Editing a minibinder against a DUF86 domain-containing protein

The starting design is a 65-residue minibinder whose two helices, joined by a loop, lie against a mostly helical face of its target, a DUF86 domain-containing protein from Dysgonomonadaceae. All structures and binding outcomes here are computed predictions, untested by experiment.

Target sequence: MYERILTIETLEQIETTVENLLKSTVHIEETDELTKSADGMLRLNGICMSFIIIGEEIKRIDRYTKKQFLPNYPSIPWNDIMGMRDRIAHGYFEIDIDVIFDTLKNDIPPLLAVIKQMKKDITISE

Starting binder: DKEYVKELRSAIKQLDKYVDQFVEYFAKRISEDDNSSDSIETLAFYLRFFSKQRRILEELLEENQ

Here is the predicted structure of the unmutated complex.
């Protein structure tokens, strides 16, 4: 049996974090924008913080559902998202900007759509 | 120049706010017995990254004052 209330609350936290991340990064089109200015470095820090939090909150979903909920949504690379700390920390003290940019552009937008569907599905299954 | 110095100061201030938010997030997780050495290691990783970026901005600020 799921920790249903905790799962819904965690999905809502993830949704808010992902929405804020996408809104604040909608205009970023190239990796150079994240490294060449004080504003870019600030955005890079915010992106990294958001990625880490998203990964940690997804791990909590997996715990609350005994690893039986996420597999129903195979379009999302859940293991990559849950391993976000290690993906970001490529090399000691180095950040892999290409991985960060690719994740932001290719993995995060589909995640939002799936999170919204997950909230709908778990609410209906009451 | 004056606008660049303002930009640098604003960036440093906002970085400090991100650190505060991140620390508060993990402090809550640890206090709820969702603790582990993993949570502490994640916090430590981010703080080292933040410290490095903050140092770079501080050096730029010093060079332009």
């Amino acid at each position: 049996m799921y920790e249903r209330i905790l799962t819904i609350e965690t999905l809502e936290q993830i949704e808010t974090t992902v929405e804020n991340l996408l809104k604040s990064t909608v205009h970023i089109e190239e990796t150079d924008e994240l490294t060449k200015s004080a504003d870019g470095m600030l955005r890079l820090n915010g992106i990294c913080m958001s990625f880490i939090i998203i990964g940690e909150e997804i791990k909590r979903i997996d715990r609350y559902t005994k690893k039986q909920f996420l597999p129903n949504y195979p379009s999302i690379p859940w293991n990559d998202i849950m391993g976000m700390r290690d993906r970001i920390a490529h090399g000691y003290f180095e950040i892999d900007i290409d991985v960060i940019f690719d994740t932001l552009k290719n993995d995060i937008p589909p995640l939002l759509a799936v999170i919204k569907q997950m909230k709908k599905d778990i609410t209906i299954s009451e | 120049d004056k606008e660049y110095v303002k930009e640098l100061r604003s960036a440093i201030k906002q970085l400090d706010k991100y650190v505060d938010q991140f620390v508060e997030y993990f402090a809550k997780r640890i206090s709820e017995d969702d603790n582990s050495s993993d949570s502490i290691e994640t916090l430590a990783f981010y703080l080292r990254f933040f410290s490095k970026q903050r140092r770079i901005l501080e050096e730029l600020l010093e060079e332009n004052q």

The binder's first helix lays Leu15, Tyr18, Phe22 and Tyr25 along a target strip running from Leu42 to Glu57. Its second helix stretches from Asp38, beside the target's Lys59 and Arg85, to Leu57, beside the target's Ala38 and Met41. Both helices meet the target's Asn45, a polar residue in largely hydrophobic surroundings.

Each variant is made from and compared with the parent sequence, meaning the best design so far.

What happens on changing the binder's glutamate 7 to alanine?

Prediction: The variant comes out behind. Glu7, early in the first helix, only grazes the target's Ala38, and alanine makes no lasting contact. The binder's Tyr18 also loses touch with the target's Asn45, but these small shifts offer no clear explanation.

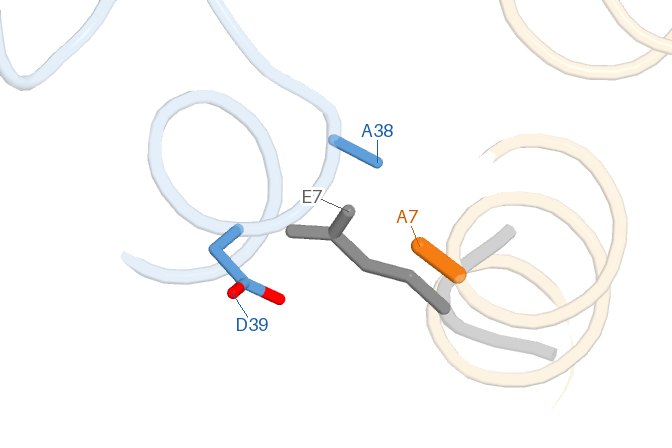
Glutamate 7 to alanine, with the old side chain in gray, the new one in orange, and the target's Ala38 and Asp39 in blue. These views use one predicted model apiece and draw its polar contacts as dashes; the text follows the consensus of the predictions, so the two can differ.

How does tyrosine 46 to leucine fare in the binder's second helix?

Prediction: Computed affinity is lower. Tyr46 hydrogen-bonds to the target's Asn45 and rests against Asn45, Met49 and Ile52, of which leucine keeps only Ile52. The shorter, branched side chain probably lacks the reach to cover this patch.

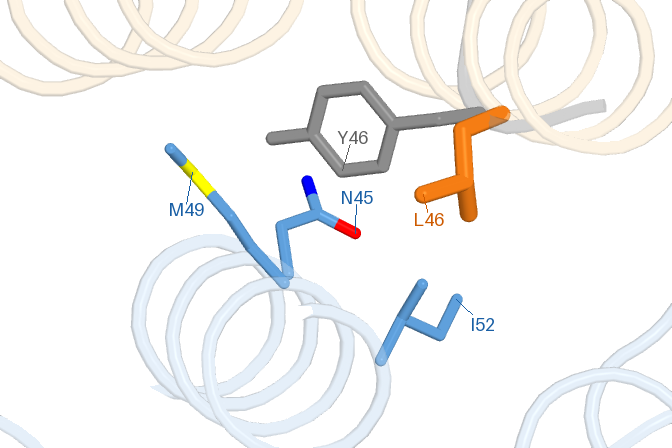
Tyrosine 46 to leucine, beside the target's Asn45, Met49 and Ile52.

What does tyrosine 25 to asparagine do in the first helix?

Prediction: This variant falls far behind. Tyr25 lies against the target's Ile53 and Glu57 and hydrogen-bonds to the latter. With asparagine, the binder cannot be placed reliably, so its new contacts are unknown. A small amide plausibly replaces neither the ring's surface nor the hydroxyl's reach.

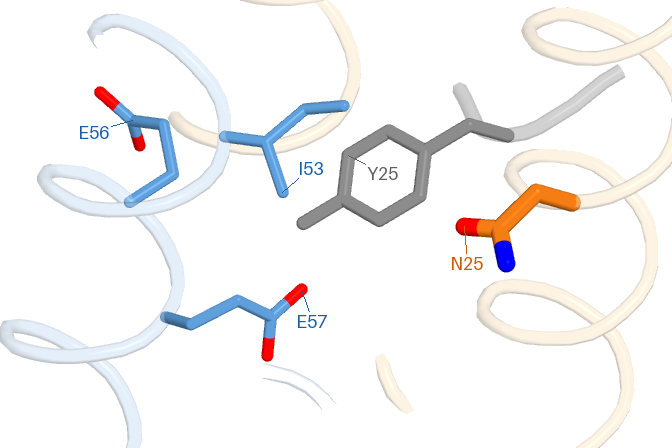
Tyrosine 25 to asparagine, with the target's Ile53, Glu56 and Glu57.

What about phenylalanine 50 to glutamine in the second helix?

Prediction: Modelled affinity is higher, and Gln50 enters the parent sequence. Both side chains merely brush the target's Asn45, so the contacts do not explain the gain. An amide may simply suit that polar neighbor better than an aromatic ring does.

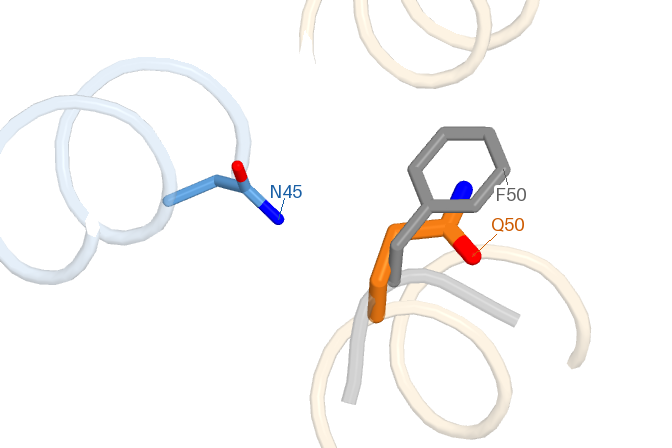
Phenylalanine 50 to glutamine, near the target's Asn45.

Does changing serine 39 to tyrosine, early in the second helix, make a difference?

Prediction: The variant is about level with the parent sequence, which keeps serine. Ser39 has no persistent partner, whereas tyrosine leans on the target's Glu56, and the binder's Arg29 gains a hydrogen bond to the target's Gln13. Extra contacts do not necessarily raise predicted affinity.

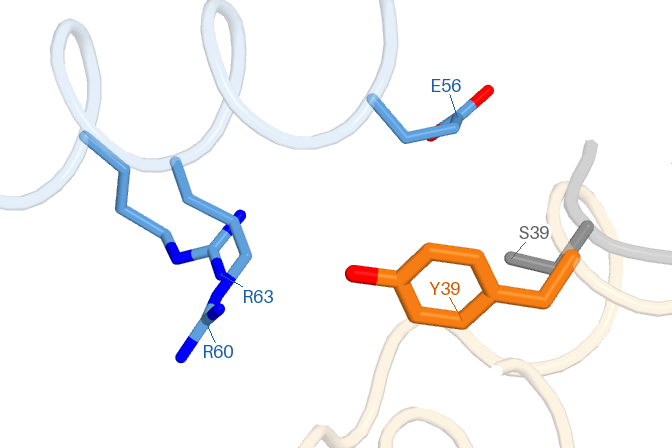
Serine 39 to tyrosine, with the target's Glu56, Arg60 and Arg63.

What follows from changing the binder's phenylalanine 45 to leucine?

Prediction: Expected affinity drops. From the second helix, Phe45 spreads across the target's Ile52, Arg85, Ile88, Ala89 and Ile95, while leucine reaches only Ala89. The binder's Gln50 gains a hydrogen bond, but its Asp38 and Glu41 lose salt bridges to the target's Lys59 and Arg85, respectively. This site, where target helix meets loop, seems to need the ring's breadth.

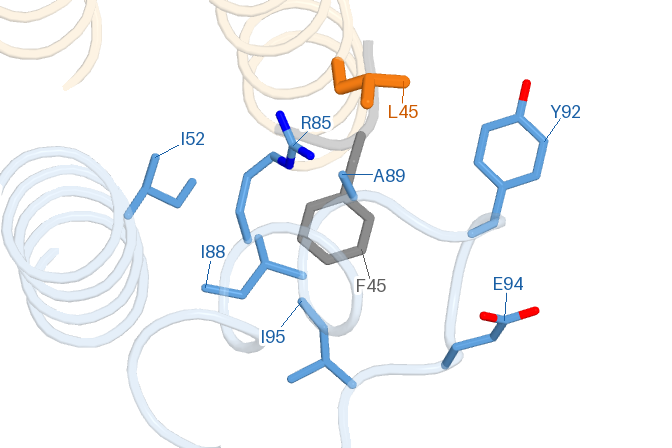
Phenylalanine 45 to leucine, among target residues including Ile52, Arg85, Ile88, Ala89 and Ile95.

How does the binder respond to phenylalanine 45 to tyrosine together with phenylalanine 49 to glutamine?

Prediction: The pair comes out far behind. Tyr45 keeps the target's Ala89 and picks up Gly91 but leaves the rest of its patch. Gln49 holds none of Phe49's contacts with the target's Leu44, Asn45, Cys48 and Ile95, and the same salt bridges disappear as with Leu45. Added polarity probably suits these hydrophobic sites poorly, though neither edit can be blamed alone.

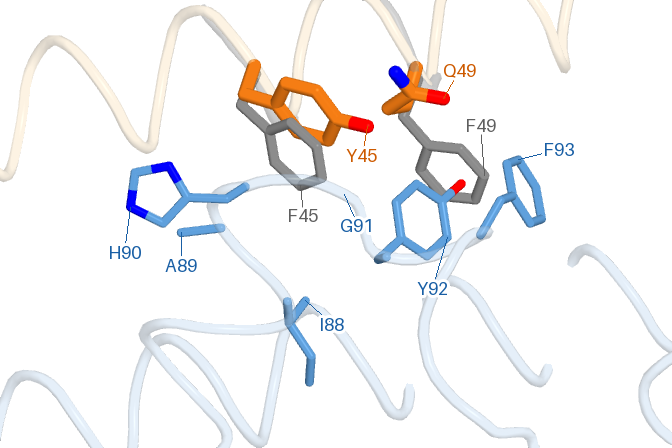
Phenylalanine 45 to tyrosine and phenylalanine 49 to glutamine, with the old binder overlaid on the new pose near target residues Ile88 through Phe93.

What is the effect of changing the binder's tyrosine 46 to methionine?

Prediction: The variant comes out ahead and becomes the parent sequence. Methionine gives up tyrosine's hydrogen bond to the target's Asn45, but still touches Asn45 and Met49 and adds Cys48 and Ile52. The binder's Gln50 now hydrogen-bonds to that asparagine, while its Phe49 loses some contact. A flexible, unbranched hydrophobic chain may follow this surface in a way leucine cannot, although leucine was tried before Gln50 was present.

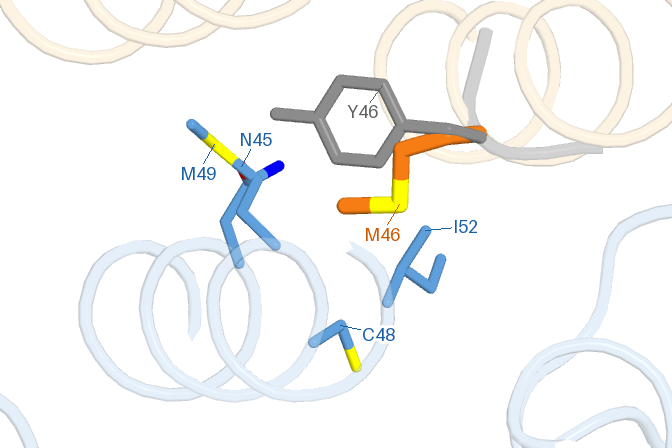
Tyrosine 46 to methionine, against the target's Asn45, Cys48, Met49 and Ile52.

Does leucine 60 to methionine matter, toward the end of the second helix?

Prediction: Computed affinity is essentially unchanged, and leucine stays. Leu60 has no regular contact with the target, and methionine only skims the target's Met41, suggesting that this position lies at the rim of the interface.

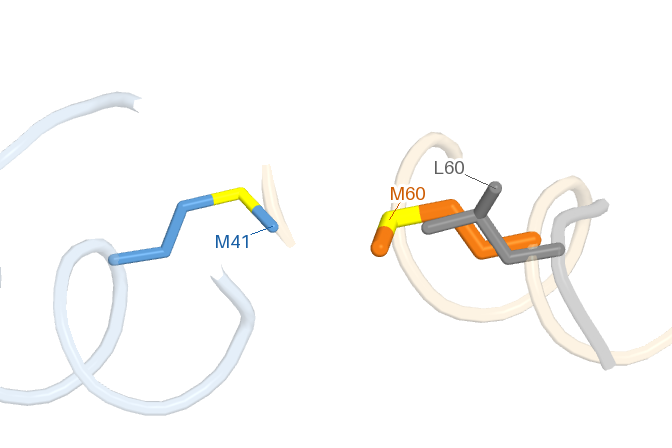
Leucine 60 to methionine, near the target's Met41.

Where does arginine 48 to lysine leave the binder?

Prediction: It finishes roughly even, so the edit is not kept. Either side chain carries a positive charge and rests on Phe93 in a target loop, which may make them interchangeable. Charge pairings shift around the binder's Arg29 and Asp33 with no evident net effect.

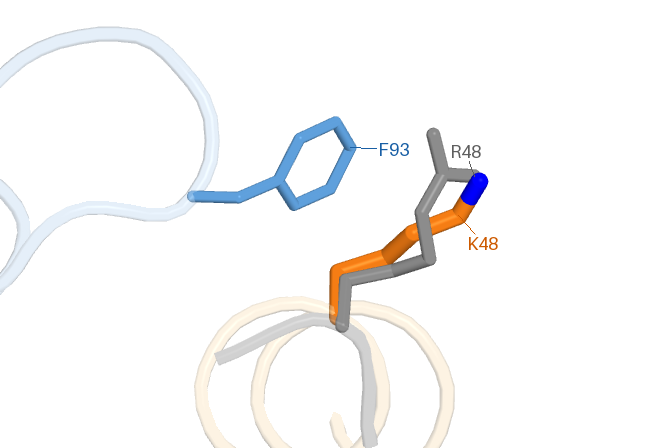
Arginine 48 to lysine, beside the target's Phe93.

What comes of changing glutamate 41 to glutamine in the second helix?

Prediction: Modelled affinity holds about steady, and Glu41 remains. Its salt bridge to the target's Arg85 dwindles to a light touch with the neutral amide. That bridge appears dispensable, perhaps because the binder's Asp38 pairs with the same arginine.

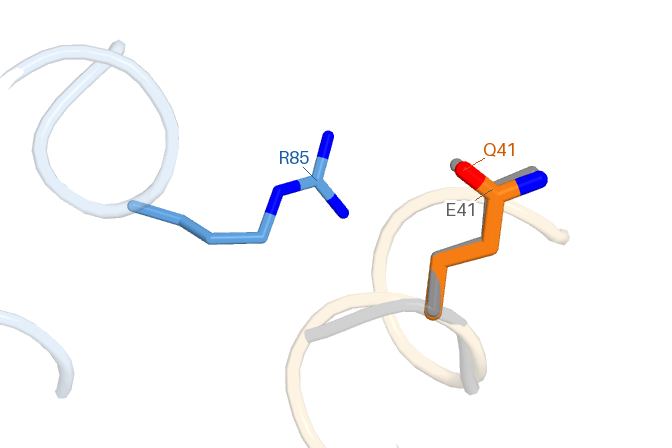
Glutamate 41 to glutamine, beside the target's Arg85.

How does the binder fare with leucine 57 to valine?

Prediction: Expected affinity is much lower. Leu57, late in the second helix, sits against the target's Ala38 and Met41, while valine loses Ala38 and scarcely reaches Met41. Valine is probably too short to span the gap, and its branching near the backbone is also less favorable in a helix.

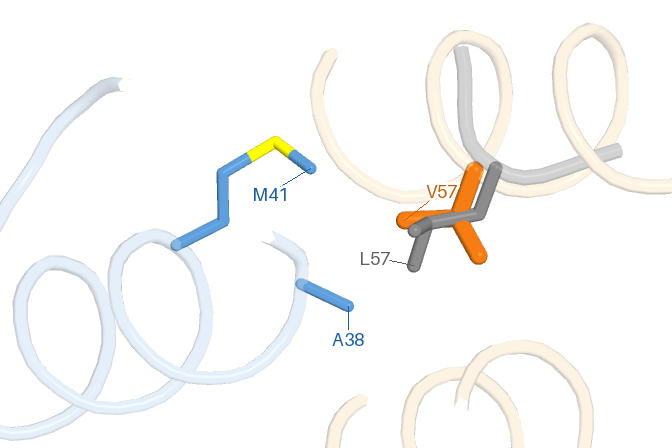
Leucine 57 to valine, with the target's Ala38 and Met41.

And leucine 57 to methionine, at the same position?

Prediction: This is a near tie, and the parent sequence keeps leucine. Methionine preserves the contacts with the target's Ala38 and Met41 and extends to Leu42. Taken with valine, this suggests that the position needs sufficient hydrophobic reach but tolerates different shapes.

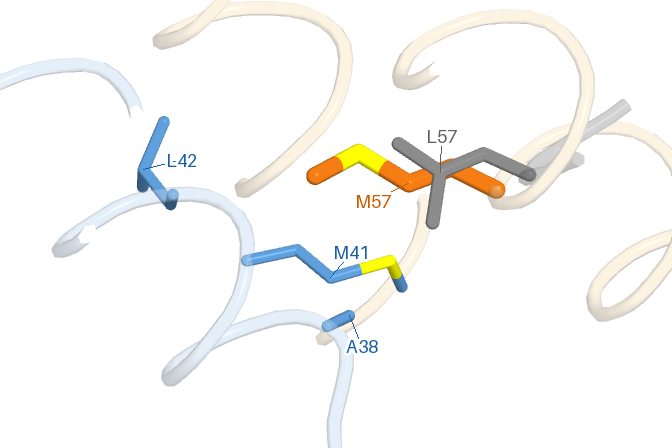
Leucine 57 to methionine, with the target's Ala38, Met41 and Leu42.

What happens when the binder combines phenylalanine 26 to methionine with glutamine 53 to leucine?

Prediction: Together they come out ahead, and both are carried forward. In the first helix, Met26 keeps the target's Glu56 but lets go of Ile52. In the second, Leu53 trades glutamine's hydrogen bonds to the target's Met41 backbone and Asn45 for nonpolar contact with those residues. The binder's Ser39 gains a hydrogen bond to the target's Glu56, and Phe49 regains the target's Asn45 and Cys48. A better hydrophobic fit may be responsible, but the contributions of the edits cannot be separated.

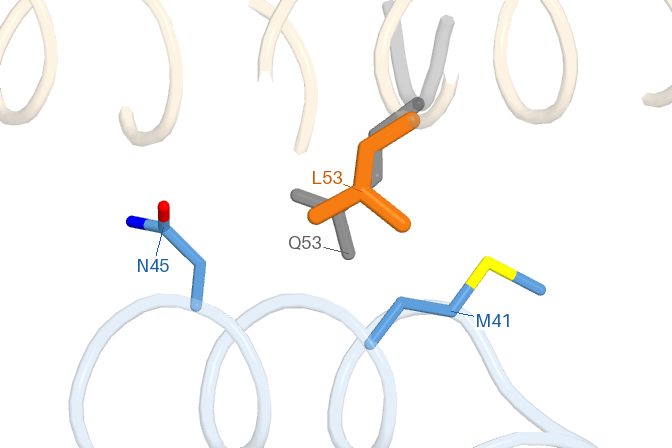
Glutamine 53 to leucine, beside the target's Met41 and Asn45.

What does methionine 46 to glutamine do to the binder?

Prediction: Computed affinity falls sharply. Glutamine stays against the target's Met49 and Ile52 and hydrogen-bonds to Asn45, but loses Cys48. Since the side chains are similar in length, the likely cost is burying a polar amide in a hydrophobic patch, which the new hydrogen bond does not seem to repay.

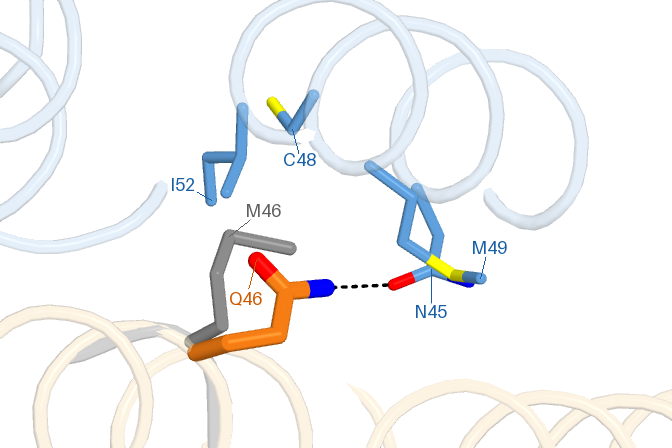
Methionine 46 to glutamine, among the target's Asn45, Cys48, Met49 and Ile52.

How does aspartate 38 to leucine play out at the start of the second helix?

Prediction: The variant lands behind the parent sequence. Asp38 forms salt bridges with the target's Lys59 and Arg85, plus a backbone hydrogen bond to Arg85, and leucine maintains none of these. Nearby binder contacts with the target's Glu56 also vanish. Aspartate's pairings apparently outweigh any repulsion from that glutamate.

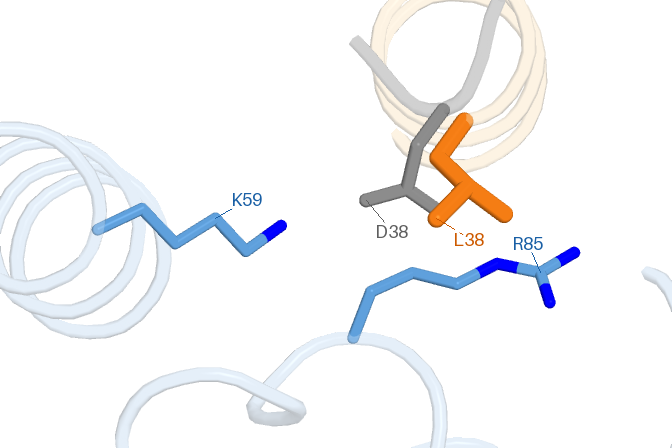
Aspartate 38 to leucine, with the target's Lys59 and Arg85.

The best design overall carries phenylalanine 26 to methionine, tyrosine 46 to methionine, phenylalanine 50 to glutamine and glutamine 53 to leucine. It comes out far ahead of the start in the prediction, with a confidently modelled interface.

Final binder: DKEYVKELRSAIKQLDKYVDQFVEYMAKRISEDDNSSDSIETLAFMLRFQSKLRRILEELLEENQ

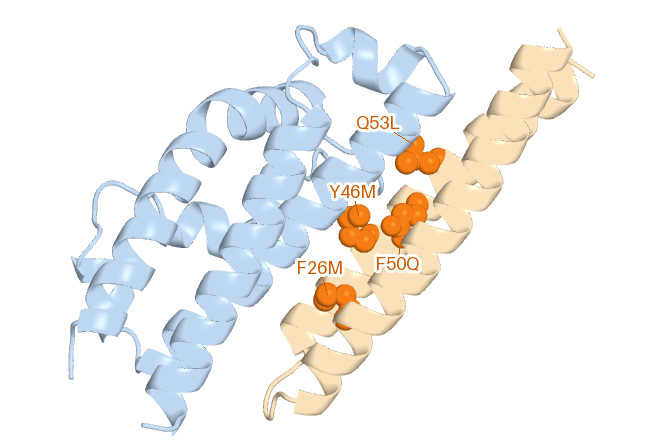
The final complex, with the target in pale blue, the binder in pale orange, and side chains that differ from the start as orange spheres.

Against this target, the predictions favor a hydrophobic stripe along the binder's second helix. That means phenylalanine at 45 for the patch around the target's Ile88 and Ile95, methionine at 46 for the target's Cys48, Met49 and Ile52, and leucine or methionine at 57 to reach the target's Ala38 and Met41. The binder's Phe49 and Leu53, along with Met26 in the first helix, also belong to the favored design, though their support comes only from paired edits.

The predictions also favor particular polar groups on the binder: Tyr25 reaching the target's Glu57, Asp38 pairing with the target's Lys59 and Arg85, and Gln50 beside the target's Asn45. Glutamate is preferred to alanine at binder position 7 for unclear reasons, while the edits tried at 39, 41, 48 and 60 make little difference. For predicted affinity, the edits to avoid are those that shorten the binder's reach at 25, 45 or 57, put leucine or a polar amide at 46, add polarity at 45 and 49 together, or swap the charge at 38 for a hydrophobic side chain.